Mutations in a minibinder against TreU

The starting design is an 88-residue minibinder that lays its second and third helices against a helical surface of its target, TreU. All structures and binding effects described here are predicted by computation, and none has been measured.

Target sequence: MRDLQERKRELKTLLFNLAIEKNRATDETLRSVLEEAHQEVGNQLRKVRKEIEILVEEKEREFWNDFEFNGLD

Starting design: SREEEIEKEIEKFREKGEEILEEVFKSRGLEEEYKKPLIEYVQWAIDEAVDDIKENGKPPISVEGFGEELFEDLNELLDDAEEEEEDN

Structure prediction before any mutation:
């Protein structure tokens, strides 16, 4: 869970930085490469976000189903 | 109808994203080079939320929660970008 949250933050930073570099680029070949990287990072971020959602839902189910673990304050 | 309710919810998220974007623009006095990347990031975030609403038939978080998270993310991203320029 914590590793996925760190990866999520890293991907958000990378996504934004790629957008900055893409807008700075004047060479069309470089700009095209940065656009492709930007799209790929966006796809990876979507995957990580969905993995986190699945794990959160699993933890919530386990918490509610755990009759022996009533004092989790 | 169900479809009308979904479209109304999608509209709320789009409006919230634009609201947060404007708030960040007003509050930070952004350098020109960050404006378009920030707009693109916000558009990406909105598109993700819209996809979630269409996939699930309801949003996974409230529109207010979406806005709070987006505002925090934008400020962190801008802070990080400005720090990298200072540190080389």
């Amino acid at each position: 869970m914590r590793d996925l949250q760190e990866r999520k933050r890293e991907l958000k930073t990378l996504l934004f930085n790629l957008a900055i570099e893409k807008n700075r680029a004047t060479d069309e070949t470089l700009r095209s490469v940065l656009e492709e990287a930007h799209q790929e990072v966006g796809n990876q971020l979507r995957k990580v976000r969905k993995e986190i959602e699945i794990l959160v839902e699993e933890k919530e189910r386990e918490f509610w189903n755990d009759f022996e673990f009533n004092g989790l304050d | 109808s169900r479809e009308e309710e979904i479209e109304k919810e999608i509209e709320k998220f789009r409006e919230k994203g634009e609201e947060i974007l404007e708030e960040v623009f007003k509050s930070r006095g952004l350098e020109e080079e960050y404006k378009k990347p920030l707009i693109e990031y916000v558009q990406w975030a909105i598109d993700e939320a819209v996809d979630d609403i269409k996939e699930n038939g309801k949003p996974p978080i409230s529109v207010e929660g979406f806005g709070e998270e987006l505002f925090e993310d934008l400020n962190e991203l801008l802070d990080d970008a400005e720090e990298e320029e200072e540190d080389n």

Binder P37, L38, L77 and L78 gather around target F16, while binder Y34, Y41 and W44 extend the nonpolar contact over target I20, L15 and L45. The surrounding target surface is mostly basic, and acidic binder residues form salt bridges with it. Each mutant is made from and compared with the parent sequence, the best design so far, which is initially the starting design.

1. E33K with A81E is predicted to be tolerated. Reversing the charge at binder position 33 removes a salt bridge to target R24, while E81 lies against target F16 and I20, which alanine only grazes. The loss and the gain may offset each other. The parent sequence stays the same.

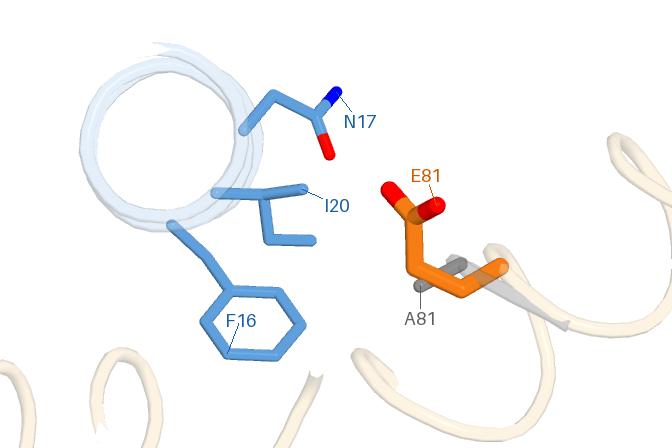
A81E beside target F16, N17 and I20, with the old side chain in gray, the new one in orange and target residues in blue. Only one of the repeated predictions is pictured each time, with dashes for its possible hydrogen bonds; the text follows the consensus of the predictions, so the two can differ.

2. Y41D with E84N is predicted to impair binding. The binder's Y41 rests on target K12 and L15, whereas aspartate contacts target F16 instead, and the bridge from binder E69 to target K12 disappears. Position 84 loses only a faint contact with target N17, so trading a ring for a charge on a nonpolar patch is the likelier cause.

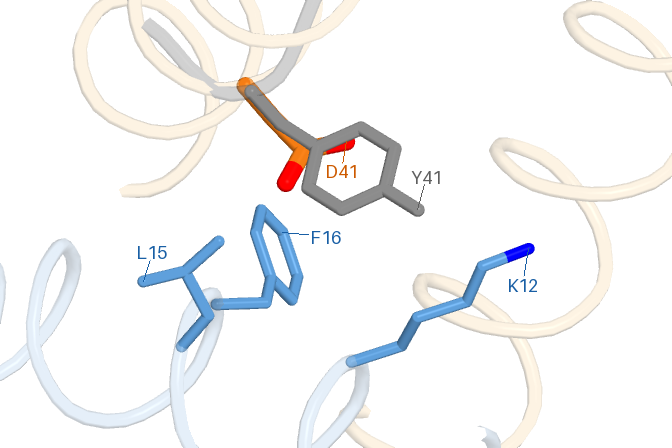
Y41D with target K12, L15 and F16.

3. P37W with A81M ranks far worse. In the parent, P37 nestles among target F16, A19, I20 and N23, and A81 skims the same patch. The mutant cannot be placed reliably on the target, so its contacts are unknown. Two larger side chains may simply overcrowd the area.

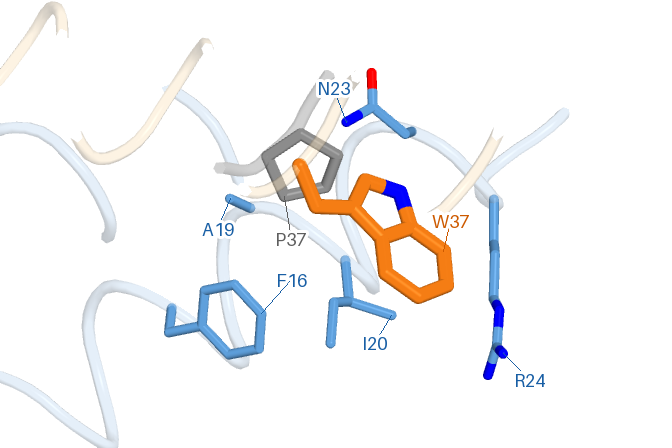
P37W with target F16, A19, I20, N23 and R24.

4. With L38R and E40G, predicted binding is greatly reduced. Arginine gives up leucine's contact with target F16, and glycine cannot keep the salt bridge to target K22. Nearby, binder E33, Y34 and P37 also lose contacts, despite gains at Y41 and W44. A charge in the nonpolar cluster and a flexible glycine could each unsettle this part of helix 2.

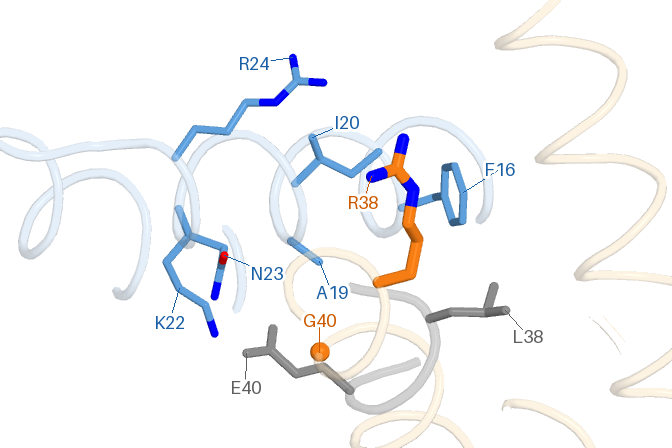
E40G and L38R near target F16, A19, I20 and K22.

5. D51T with E85R leaves predicted binding essentially unchanged. Threonine still touches target R46 but forms no salt bridge, and position 85 loses its bridge to target R24. Both ion pairs appear dispensable, perhaps because binder E48 and E33 pair with the same arginines. The mutations are not kept.

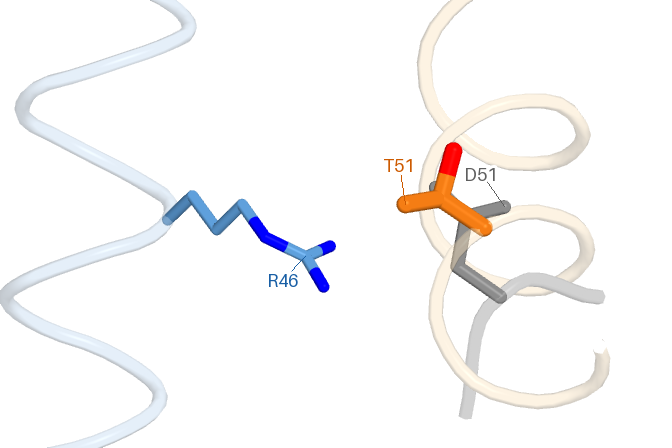
D51T next to target R46.

6. E48Y with A81L is predicted to be tolerated and is not adopted. Tyrosine lies against target R46 and R49 in place of glutamate's salt bridges, while L81, like alanine, only brushes target F16 and I20. Rings can stack on arginine, which may help offset these lost bridges and further losses at binder D52, E69 and L78.

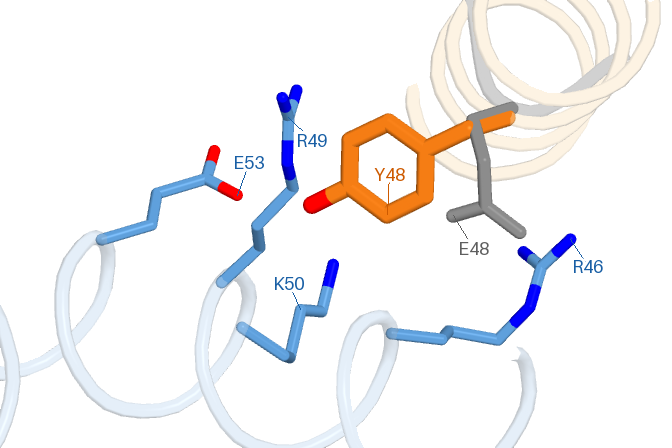
E48Y with target R46, R49, K50 and E53.

7. D73Y with L77M is predicted to be severely damaging. The parent's D73 forms a salt bridge with target K12, and its L77 covers target K12, T13 and F16. No dependable bound arrangement emerges for the mutant. The hold of helix 3 is probably disrupted, though either mutation could be responsible.

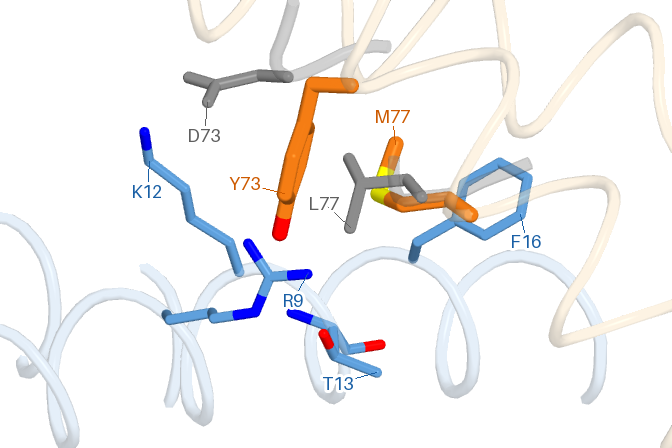
L77M and D73Y with target R9, K12, T13 and F16.

8. E48R with E84D ranks worse. Binder position 48 loses its bridges to target R46 and R49 and now holds a positive charge beside R46, while position 84 loses a marginal contact with target N17. Since neutral tyrosine at 48 is tolerated in mutant 6, repulsion is a plausible explanation.

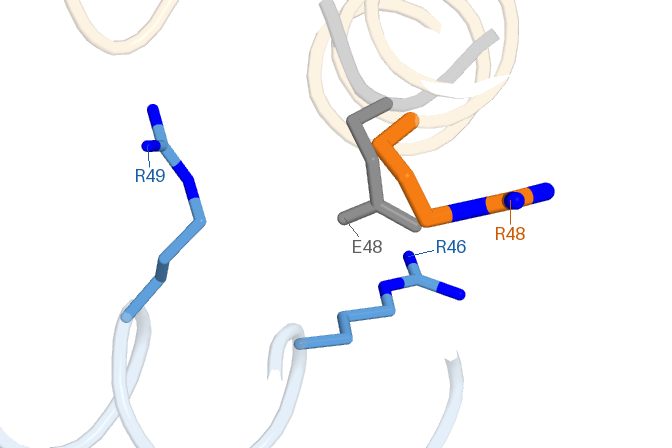
E48R facing target R46 and R49.

9. K36Q with W44F is predicted to improve binding. Phenylalanine keeps tryptophan's contacts with target L15 and L45 and adds target G42 and R46. Glutamine makes less contact with target N23 than lysine does, and binder D51 loses its bridge to target R46. The smaller ring may settle better into the space over the glycine, although neither mutation is tested alone. Both enter the parent sequence.

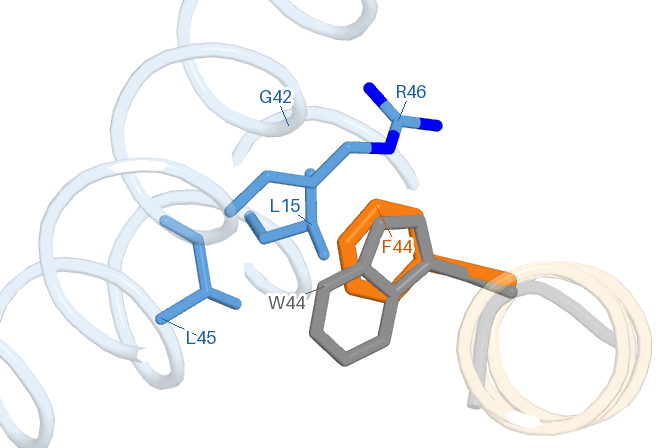
W44F among target L15, G42, L45 and R46.

10. E33D with P37Y sharply reduces predicted binding. In the new parent, E33 has a backbone hydrogen bond with target N23 and a salt bridge to target R24, and the shorter aspartate keeps neither. Y37 gains a hydrogen bond to target N23 but leaves target A19, and binder L78 comes off target F16. As in mutant 3, a large ring may fit poorly in proline's place.

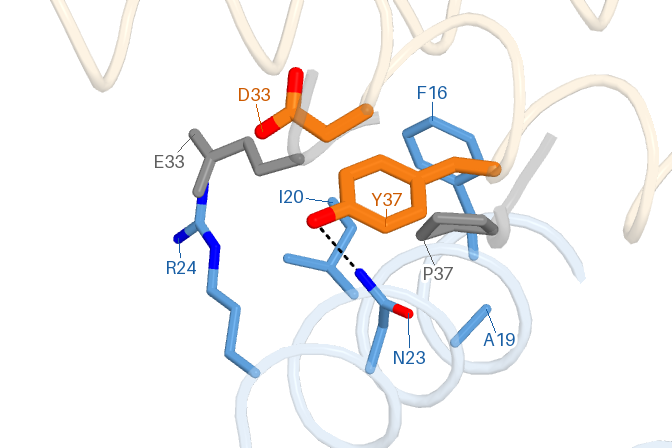
P37Y and E33D with target F16, A19, I20, N23 and R24.

11. L38F with F44S is predicted to be highly damaging. The parent's L38 touches target F16, and its F44 spans target L15, G42, L45 and R46. The mutant's placement is too uncertain to assign contacts, but a small polar serine is unlikely to cover the surface that the ring does.

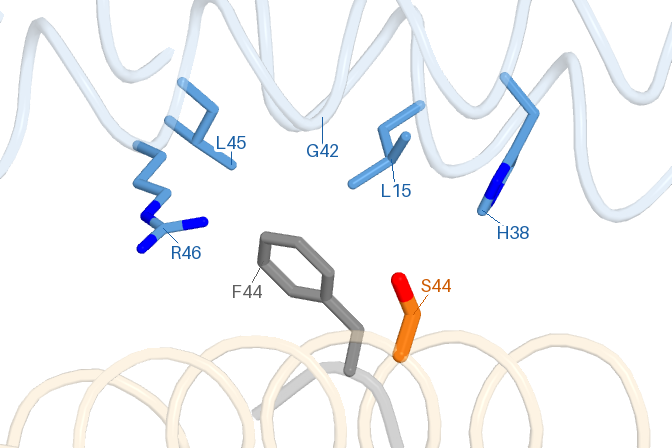
F44S with target L15, H38, G42, L45 and R46.

12. E40Y with L77F ranks far worse. Tyrosine leans on target K22 without glutamate's salt bridge. F77 reaches target K12 as well as T13 and F16, yet the neighboring binder L78 loses target F16. The missing charge pair, crowding by the new ring at 77, or both may outweigh the added contact.

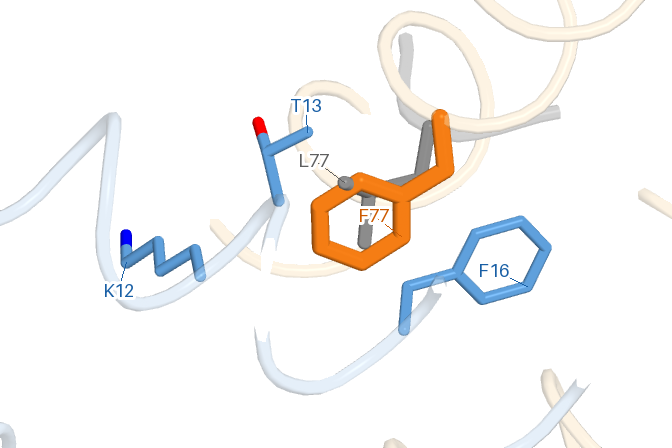
L77F against target K12, T13 and F16.

13. For L38F with D80Q, predicted binding is reduced. Position 38 still contacts target F16, but binder L78 no longer does. The parent's D80 pairs with target R9, whereas glutamine only grazes target T13. Either loss could matter. The drop is smaller than in mutant 11, which shares L38F, suggesting that F44S adds a cost there.

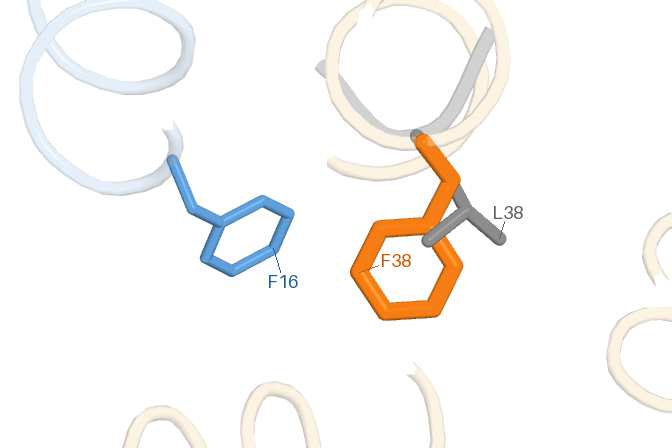
L38F beside target F16.

14. P37L with L38A is predicted to impair binding. L37 retains target F16, A19 and I20 but loses N23, and A38 hardly reaches target F16. New contacts from binder E33 and Y41 do not make up the difference. The original proline and leucine seem to match the shape of this patch better.

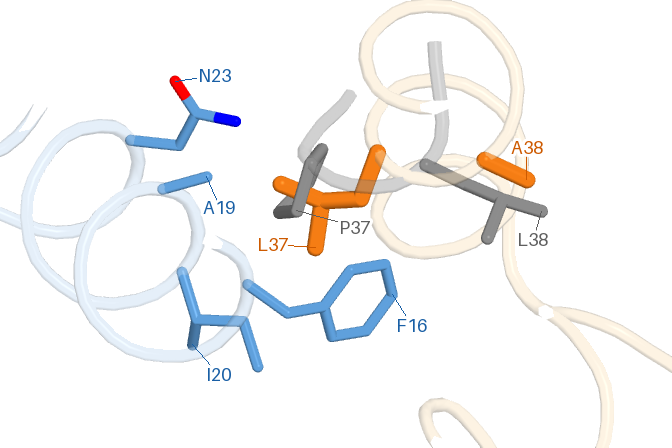
P37L and L38A with target F16, A19, I20 and N23.

15. L38M with D73L is predicted to be strongly damaging. Methionine preserves the contact with target F16, and L73 still lies against target K12 but cannot pair with its charge. That salt bridge is the only evident loss, which points to a need for the acid at 73, though a cost from methionine cannot be excluded.

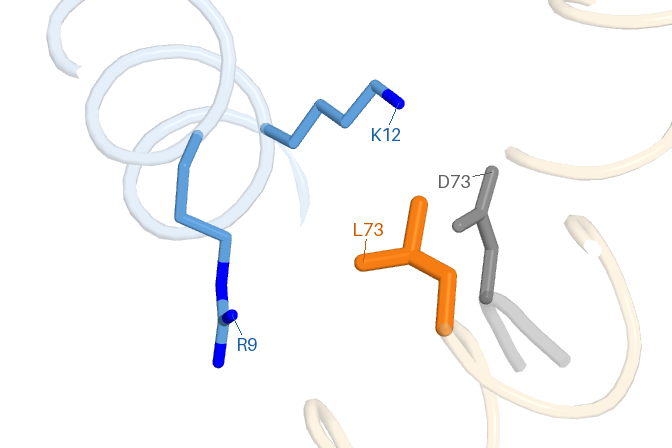
D73L with target R9 and K12.

16. E48V with L77A ranks worse. Valine touches target R46 and R49 without salt bridges, while binder D51 regains its bridge to target R46. A77 keeps target F16 but falls short of T13. Because mutant 6 tolerates losing the acid at 48, the shortened side chain at 77 is a reasonable suspect, although valine is also a poor helix former.

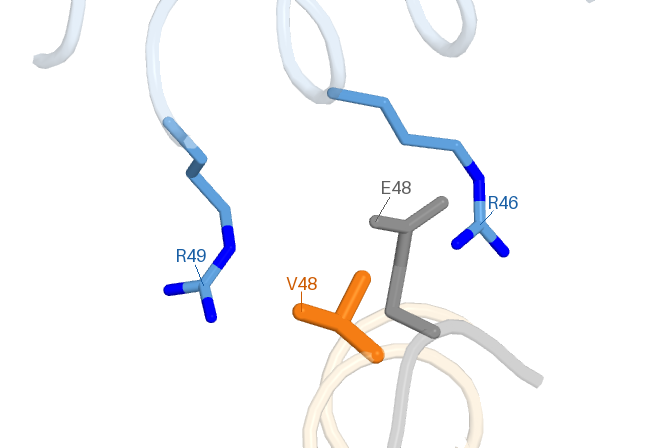
E48V next to target R46 and R49.

17. Predicted binding is about unchanged by Y34F with E76S. Phenylalanine rests on target I20 just as tyrosine does, and serine gives up the bridge to target R9. Neither the tyrosine hydroxyl nor this ion pair seems to contribute much. The parent sequence is retained.

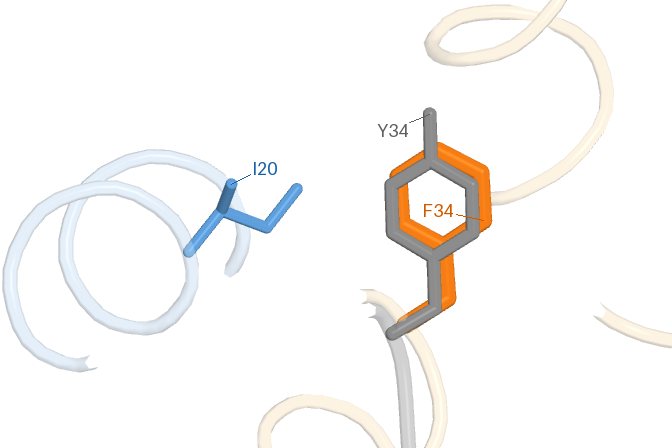
Y34F beside target I20.

18. Y41F with D52S is predicted to be advantageous. The parent's Y41 contacts only target L15, whereas phenylalanine reaches target K12, L15 and F16. D52 bridges to target R49 but sits near the like charge of target E53; serine touches R49 and hydrogen bonds to E53. Binder N56 also gains a hydrogen bond to target E53, and binder E55 gains a bridge to target R49 while itself nearing E53. Better ring burial and relief of repulsion at 52 may both contribute. This mutant becomes the parent sequence.

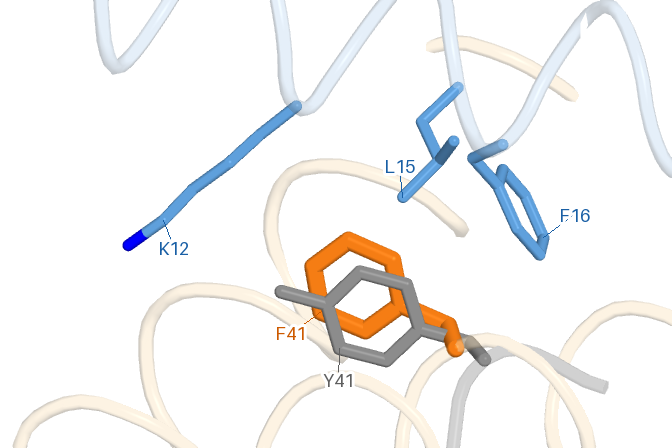
Y41F with target K12, L15 and F16.

19. S52D with D73E greatly reduces predicted binding. Aspartate at 52 recovers the bridge to target R49 but replaces the hydrogen bond to target E53 with a close like charge. Binder E48 loses target R46, and binder E55 loses its bridge to target R49. E73 keeps aspartate's contacts with target K12, so the visible changes implicate position 52, although the longer side chain at 73 may carry its own cost.

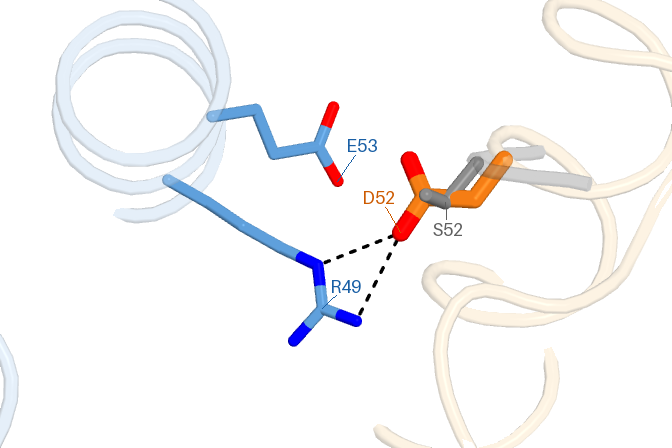
S52D with target R49 and E53.

The best design overall is mutant 18, which carries K36Q, Y41F, W44F and D52S. It ranks far better than the starting design, and its interface is predicted with confidence.

Final design: SREEEIEKEIEKFREKGEEILEEVFKSRGLEEEYKQPLIEFVQFAIDEAVDSIKENGKPPISVEGFGEELFEDLNELLDDAEEEEEDN

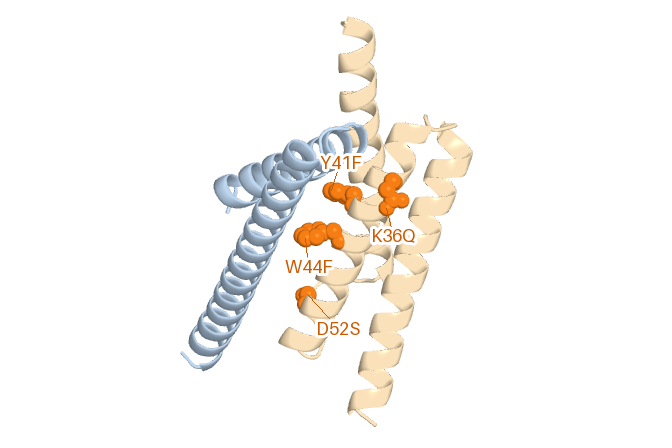
The final complex, with the target in pale blue, the binder in pale orange and side chains that differ from the start as orange spheres.

Against TreU, the predictions favor a closely fitted nonpolar center, with the caution that every mutation is assessed as one of a pair. Around target F16 and I20, the preferred binder residues are a compact proline at 37 and leucines at 38 and 77, supported by L78 and either tyrosine or phenylalanine at 34. Phenylalanines at binder positions 41 and 44 cover the adjoining surface through target L15, G42 and L45. Mutants that enlarge 37, replace leucine at 38 or 77, or put a small polar residue at 41 or 44 all rank worse.

Around that center, the predictions favor acids in particular places: aspartate at binder position 73 for target K12, probably glutamate at 40 for target K22, and glutamate at 48 for target R46 and R49, where tyrosine is tolerated but a positive charge is best avoided. The salt bridges from binder positions 33, 51, 76 and 85 appear less important. At binder position 52, a small neutral hydrogen-bonding residue is preferred to an acid, probably because target E53 interrupts the otherwise basic rim.